A histidine on an exposed strand, with an arginine and a glutamate nearby and a helix to one side, marked the site where an antibody Fv was modelled against a phage baseplate assembly protein from Enterobacteriaceae. All structures and binding outcomes here were predictions, untested by experiment.

Target sequence: MIGMDRRTGRAVSDTEQLISRLGQVMTTPKGARNRLRDFGSDVLKYYSANITPTTALLMKSAASDALTEPVNGLLDFECSKINIHPREAGCVMEFVGVFNGKTETVSVPLNV

Starting design: VH: QITLKESGPTLVKPTQTLTLTCTFSGFTEDPANLEASWIRQPPGKALEWLASILRGDLKEYNPSLKSRLTVTKDTSKNQVVLTMTNMDPVDTATYYCARMYSSTLDYWGQGTLVTVSS VL: DIQMTQSPSSLSTSVGDRVTITCRASQDIGDELAWYQQKPGKAPKLLIYDADKLRSGVASRFSGSGSGTDFTFTISSLQPEDVATYFCQQDLLYPFTFGQGTKLEIK

Predicted starting complex, target first:
Amino acid sequence: MIGMDRRTGRAVSDTEQLISRLGQVMTTPKGARNRLRDFGSDVLKYYSANITPTTALLMKSAASDALTEPVNGLLDFECSKINIHPREAGCVMEFVGVFNGKTETVSVPLNV
Amino acid sequence: QITLKESGPTLVKPTQTLTLTCTFSGFTEDPANLEASWIRQPPGKALEWLASILRGDLKEYNPSLKSRLTVTKDTSKNQVVLTMTNMDPVDTATYYCARMYSSTLDYWGQGTLVTVSS
Amino acid sequence: DIQMTQSPSSLSTSVGDRVTITCRASQDIGDELAWYQQKPGKAPKLLIYDADKLRSGVASRFSGSGSGTDFTFTISSLQPEDVATYFCQQDLLYPFTFGQGTKLEIK
Repeated sequence: MIGMDRRTGRAVSDTEQLISRLGQVMTTPKGARNRLRDFGSDVLKYYSANITPTTALLMKSAASDALTEPVNGLLDFECSKINIHPREAGCVMEFVGVFNGKTETVSVPLNV
Repeated sequence: QITLKESGPTLVKPTQTLTLTCTFSGFTEDPANLEASWIRQPPGKALEWLASILRGDLKEYNPSLKSRLTVTKDTSKNQVVLTMTNMDPVDTATYYCARMYSSTLDYWGQGTLVTVSS
Repeated sequence: DIQMTQSPSSLSTSVGDRVTITCRASQDIGDELAWYQQKPGKAPKLLIYDADKLRSGVASRFSGSGSGTDFTFTISSLQPEDVATYFCQQDLLYPFTFGQGTKLEIK
């Protein structure tokens, strides 16, 4: 766990920034930004209220592709596993990887 | 290193509510990040996943049993609690708790046999 | 729900033999499959995750392979302590589901 007291905000800010960056990329459709057409992911293209095995695999593939796209600014996170946890409203994507030399598990809610 | 222990009644009458507690020990991480599942195994039969509780207090239930199940976590005690209402003899099984890591069940408790009988 | 079907249901073979157990998913699960060993009266023990990744501390004679719907678990040279029931499980989507098991015995 990379963390210090939230009241100080320093080490927790690095992990909070990763959560924010992942969330922004995974919830921004490609082409949604006029000046950064490649920014974002196709994750929401495959997202549905009823996540099936097929859509789960497509979402994982879209997220994996987005993690390696340099314009998304996520190359400092070496992701090794992406899990999908369906919810009644939305889902939670779980990213397991190495960040700042430590194994981290980062959860990104997809609820619009 | 990491150990899990199920506790609760071993004999329950039909219609009663079963409450099982899983106590985790040997963890070096923040208890709020504990993720766990409950699984049961009727005698001589396959394992059946019941419920999971994830970080952020997210909960998942087997749809066939969802109306009867509640899972909660007490981080101050390193415990996960399963409640199953309206027990029936067909619910007789060994009940396991297991630690989830990356959706994988990597550490299991020894299990507790719960018999539902008059 | 994703149904997991194992074969064979039981297997009897000799120490030193190669053992192969198969698992089929009713839908494409990518590599989201785990293999467990369960000895009589004991809880399952995780051996293989993500179809082909050996858990730390598990003997190298155990291996897994496959993706999509068809998966294989292999013991390269059976040892006496490997007598157990073996289960596959998908962890792609809830509800997580298990195979019915393969009981492995020594002749």

Numbering ran sequentially along each chain, following no antibody scheme. Each variant was made from the best design so far, and replacements were carried forward only where stated.

Heavy-chain Glu35Gln removed a CDR-H1 negative charge close to target Glu94. It probably left the antibody binding more tightly, and was kept. The glutamine hardly reached Glu94, so the likely benefit was relief of repulsion between two acids.

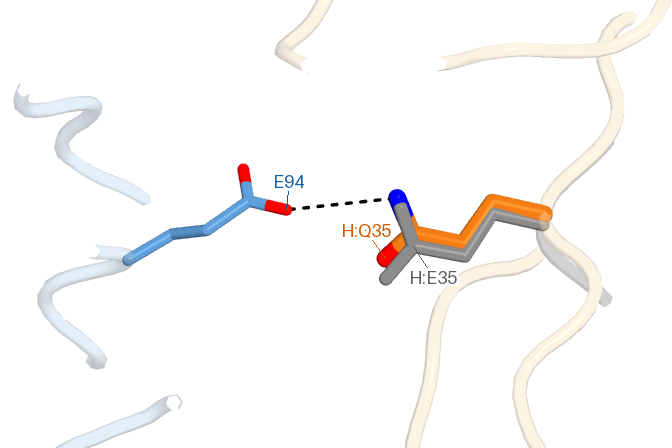
Heavy-chain Glu35Gln beside target Glu94, with the old side chain gray, the new one orange and the target blue. Here and below, any dashes link polar atoms that lie close in one sampled model; the description keeps to bonds found in a majority of the models.

Heavy-chain Leu54Val/Arg55Gly changed a CDR-H2 leucine resting on target His85 and an arginine that now paired with target Glu94 and touched Thr105. The predicted change in binding was a decrease. Valine still met His85, but glycine lost the salt bridge, and nearby hydrogen bonds rearranged. A smaller side chain or a looser loop may have been responsible.

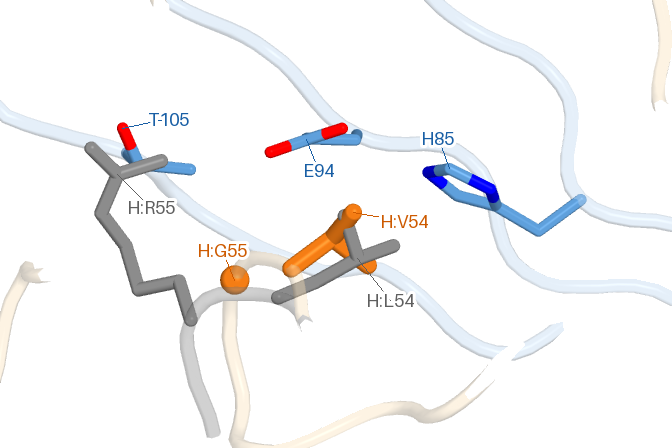
Heavy-chain Leu54Val/Arg55Gly with target His85, Glu94 and Thr105.

Light-chain Leu92Trp enlarged a CDR-L3 residue lying against Pro53, Leu57 and Lys60 of the target helix. This was likely a far poorer binder than the best design so far. The antibody could not be placed reliably, suggesting that the indole was too bulky for the space.

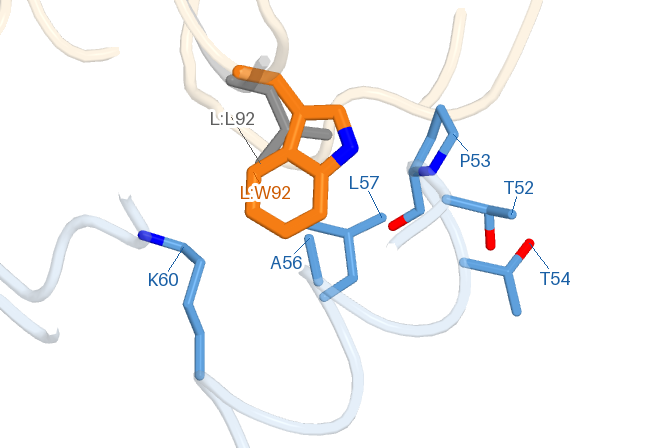
Light-chain Leu92Trp, laid onto the earlier pose, with target Pro53, Leu57 and Lys60.

Heavy-chain Glu29Asp/Glu60Asp shortened two acids, the first without lasting target contact and the second salt-bridged to target Arg87. The pair was predicted to be highly beneficial for binding, and both were kept. Asp60 retained the bridge, Asp29 made no consistent contact, and light-chain Tyr94 lost its hydrogen bond to target His85. These contacts did not explain the gain.

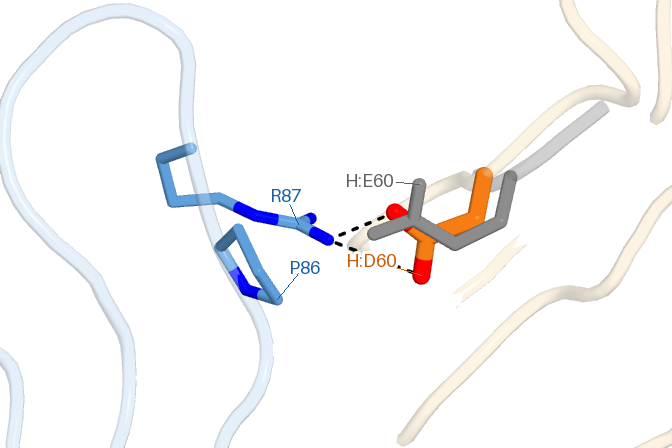
Heavy-chain Glu60Asp with target Pro86 and Arg87.

Light-chain Leu92Phe put an aromatic ring where leucine touched target Pro53, Leu57 and Lys60. Predicted binding was severely compromised. The ring met target Thr52 and Pro53 in a shifted pose, and heavy-chain Leu54 and Arg55 lost their former partners. The rigid ring apparently could not sit as leucine had.

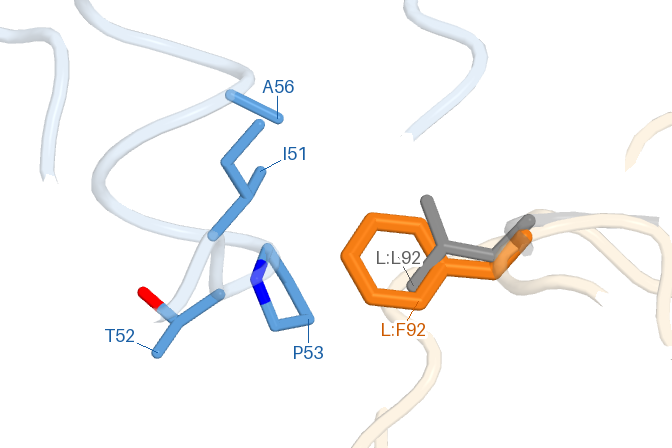
Light-chain Leu92Phe with target Thr52 and Pro53, the old binder laid onto the new pose.

Heavy-chain Ser103Thr, at a CDR-H3 residue grazing target Asn83, His85 and Glu94, came with light-chain Phe96Trp, at a position without regular target contact. For this variant, binding probably persisted about unchanged. Threonine settled against Asn83 and tryptophan found no partner, so the added contact seemed worth little.

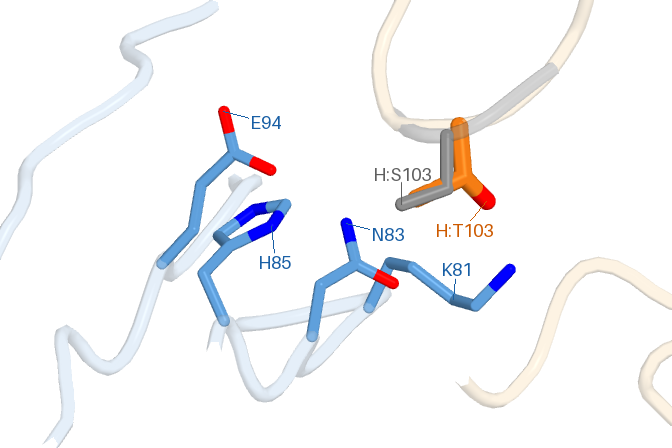
Heavy-chain Ser103Thr with target Lys81, Asn83, His85 and Glu94.

Light-chain Leu92Gln replaced the leucine on target Pro53, Leu57 and Lys60 with a polar residue. It probably left the antibody binding far less tightly. Glutamine touched Leu57 and hydrogen-bonded to the Pro53 backbone and, through its own backbone, to Lys60, while several heavy-chain contacts were exchanged for others. Polar bonds seemed a poor substitute for leucine's hydrophobic fit.

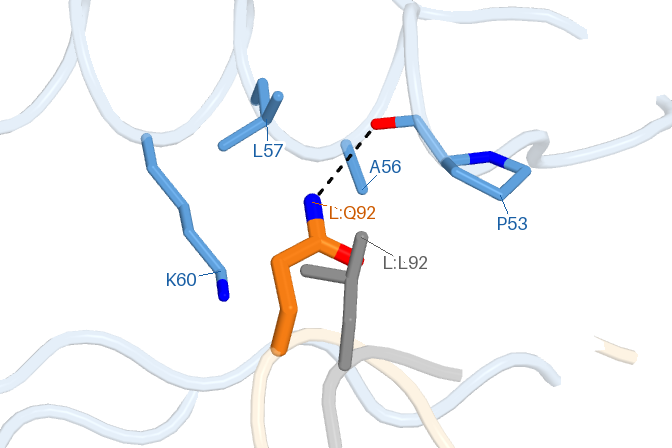
Light-chain Leu92Gln with target Pro53, Ala56, Leu57 and Lys60.

Heavy-chain Arg55Pro removed the arginine that bridged to target Glu94 and leaned on Thr105. Essentially no change in binding was predicted. Proline held neither contact, implying that the salt bridge was dispensable, as exposed ion pairs often are.

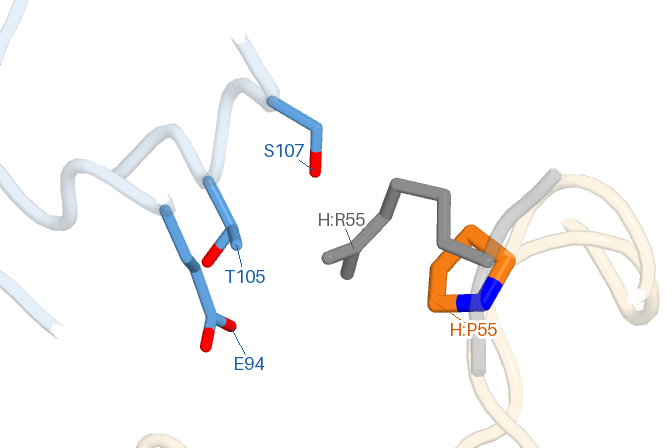
Heavy-chain Arg55Pro with target Glu94, Thr105 and Ser107.

Heavy-chain Lys59Asp reversed the charge of a CDR-H2 residue whose backbone hydrogen-bonded to target Arg87. The variant was likely on par with the best design so far. Aspartate only brushed Arg87, so neither that bond nor the positive charge appeared essential.

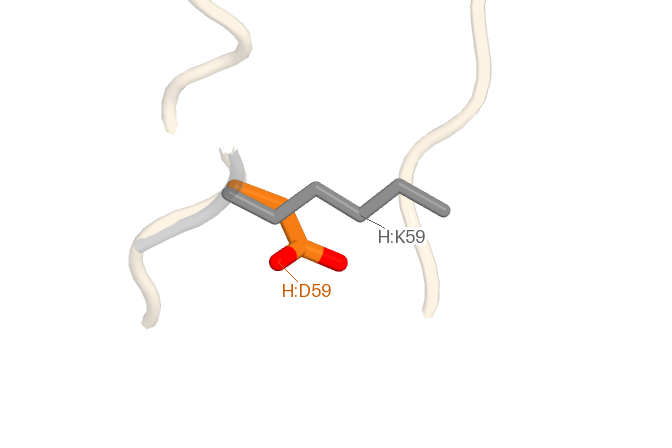
Heavy-chain Lys59Asp, with no target residue near enough to draw.

Heavy-chain Tyr101Ala removed a CDR-H3 ring skimming target Val96, Thr103 and Thr105, while light-chain Asp28Glu lengthened a CDR-L1 acid resting on target Leu57. Together they were likely detrimental to binding. Alanine lost contact and glutamate only grazed target Pro53 and Leu57, although heavy-chain Ser103 gained a hydrogen bond to target Asn83. Either loss of packing could have been the cause.

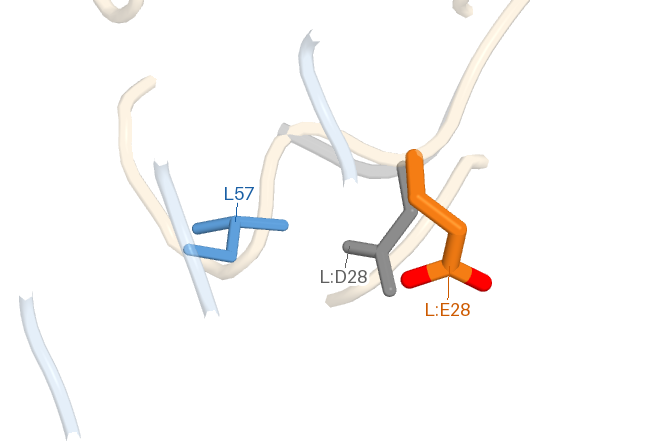
Light-chain Asp28Glu with target Leu57.

Heavy-chain Ser103Asn changed the serine lightly touching target Asn83, His85 and Glu94, and light-chain Arg55His changed a CDR-L2 residue without sustained target contact. With these replacements, predicted binding improved, and both were kept. Asparagine lay against Asn83, while histidine stayed out of contact. The amide may have suited this polar patch, but threonine had made similar contact without a gain, and neither replacement was tested alone.

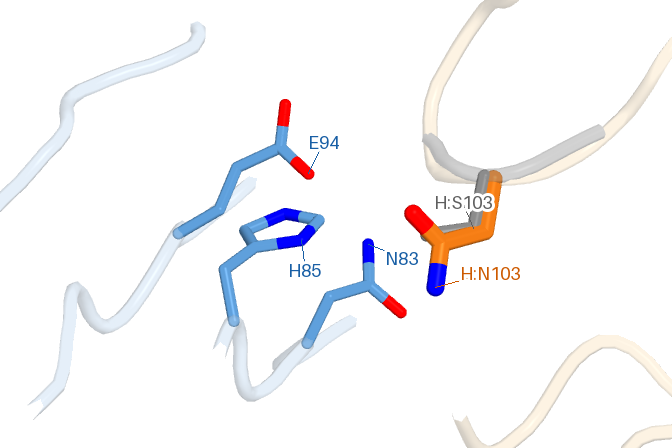
Heavy-chain Ser103Asn with target Asn83, His85 and Glu94.

Heavy-chain Leu54Ser and light-chain Tyr94Ile altered two neighbours of target His85, the leucine pressed against it and the tyrosine now just within reach. For this variant, binding probably deteriorated. Serine scarcely met His85, isoleucine lay on target Pro86, and heavy-chain Ser102 and Asn103 lost their hold on target Asn83. Losing leucine's nonpolar cover over the histidine was one plausible reason.

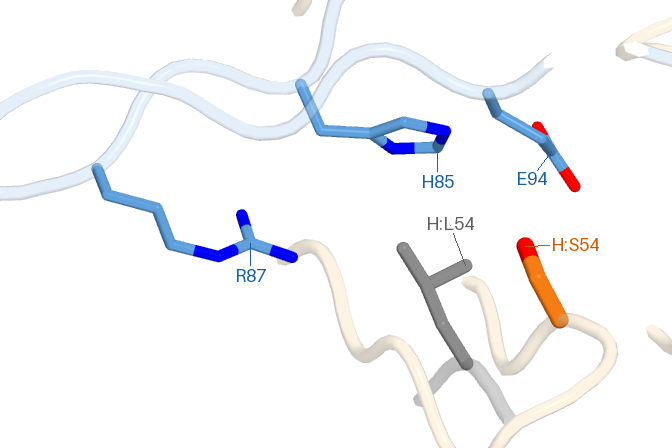
Heavy-chain Leu54Ser with target His85, Arg87 and Glu94.

Heavy-chain Leu54Ile exchanged the leucine on target His85 for its isomer. It probably left the antibody binding about as tightly. Isoleucine kept the contact, suggesting that hydrophobic bulk mattered more here than the position of the branch.

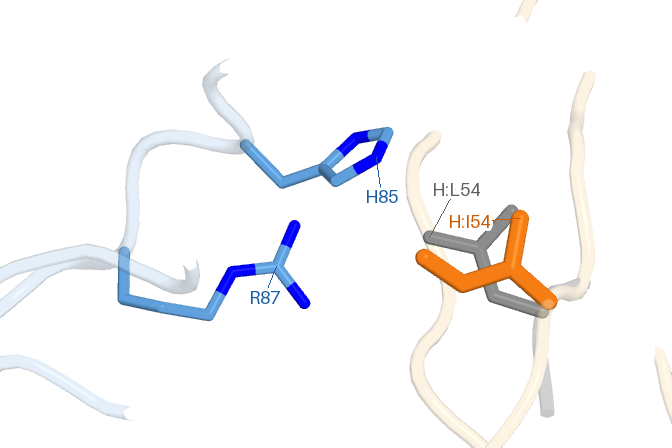
Heavy-chain Leu54Ile with target His85 and Arg87.

Heavy-chain Arg55Leu took the charge from the residue contacting target Glu94 and Thr105. The computed change in binding was negligible. Leucine still touched Thr105, heavy-chain Gln35 gained a hydrogen bond to Glu94, and heavy-chain Tyr101 settled on target Val96. As with proline, the salt bridge appeared optional.

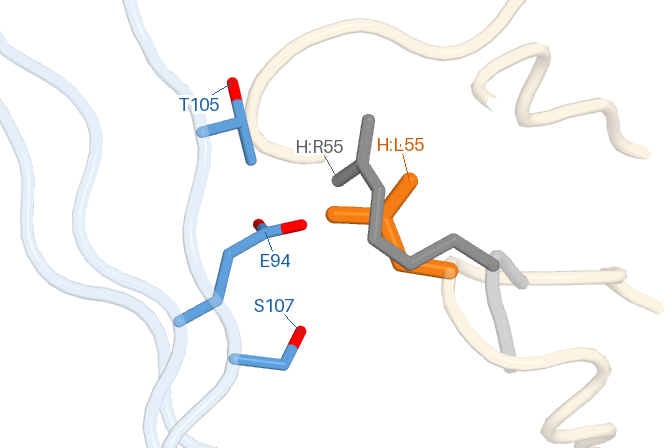
Heavy-chain Arg55Leu with target Glu94, Thr105 and Ser107.

Heavy-chain Tyr101Ser/Ser102Leu replaced the tyrosine skimming target Val96, Thr103 and Thr105 and the serine hydrogen-bonded to target Asn83. This was likely a poorer binder than the best design so far. Ser101 made no lasting contact, Leu102 met target Lys81 and Val96, and heavy-chain Asn103 took over the bond to Asn83. Both variants lacking Tyr101 fared worse, hinting that the ring helped, though each carried a second replacement.

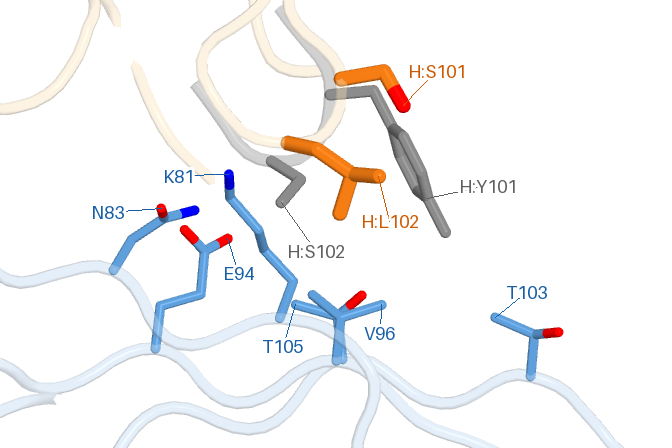
Heavy-chain Tyr101Ser/Ser102Leu with target Lys81, Asn83, Val96, Thr103 and Thr105.

Heavy-chain Asn103Arg and light-chain Asp28Tyr enlarged residues resting on target Asn83 and Leu57, respectively. The pair was predicted to be highly detrimental to binding. Both contacts survived, and arginine also lay on target His85 and hydrogen-bonded to it and to the target Ile84 backbone. The contacts did not explain the loss, though a more positive antibody may have suited the site's lysines poorly.

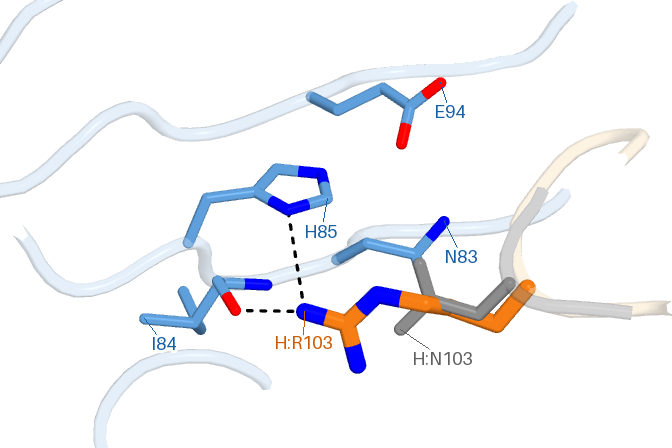
Heavy-chain Asn103Arg with target Asn83, Ile84, His85 and Glu94.

Heavy-chain Asn103Tyr and light-chain Ile29Trp put aromatics where asparagine met target Asn83 and isoleucine brushed target Leu57. Expected binding was badly compromised. In a shifted pose, tyrosine reached target His85, Glu94 and Ser107, tryptophan landed on target Pro86, and heavy-chain Leu54 left His85. The added bulk probably did not fit the original arrangement.

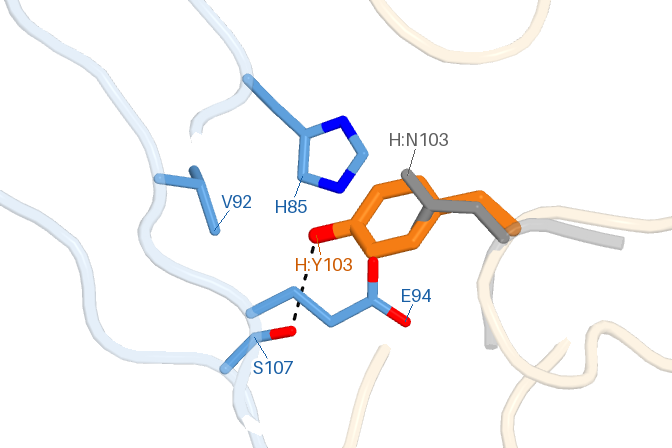
Heavy-chain Asn103Tyr with target His85, Val92, Glu94 and Ser107, the old binder laid onto the new pose.

The best design overall carried heavy-chain Glu29Asp/Glu35Gln/Glu60Asp/Ser103Asn and light-chain Arg55His. Its interface was confidently modelled, and it was predicted to bind far better than the start.

Final design: VH: QITLKESGPTLVKPTQTLTLTCTFSGFTDDPANLQASWIRQPPGKALEWLASILRGDLKDYNPSLKSRLTVTKDTSKNQVVLTMTNMDPVDTATYYCARMYSNTLDYWGQGTLVTVSS VL: DIQMTQSPSSLSTSVGDRVTITCRASQDIGDELAWYQQKPGKAPKLLIYDADKLHSGVASRFSGSGSGTDFTFTISSLQPEDVATYFCQQDLLYPFTFGQGTKLEIK

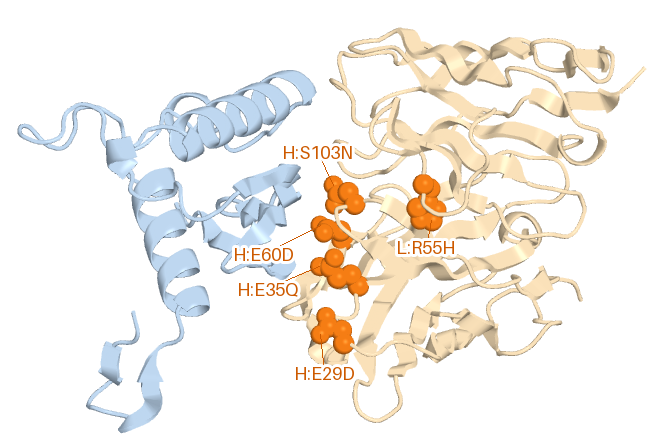
The final complex, with the target pale blue, the antibody pale orange and side chains differing from the start as orange spheres.

At the target helix, the predictions favored light-chain Leu92, where both aromatics and glutamine were very costly. Light-chain Leu93 also lay there, and light-chain Glu32 and Asp50 paired with the target's lysines, though these three were never varied. On the strands, the predictions favored leucine or isoleucine at heavy-chain 54 over target His85, neutral glutamine at heavy-chain 35 near target Glu94, and small polar residues at heavy-chain 102 and 103 beside target Asn83. An acid at heavy-chain 60 held target Arg87, with aspartate part of the most helpful pair, while heavy-chain 55 and 59 tolerated the single replacements tried. The changes to avoid were replacing light-chain Leu92, placing an acid against target Glu94 and, on evidence from paired replacements only, shrinking heavy-chain 54 or 101 or adding large side chains at heavy-chain 103 and light-chain 28 or 29.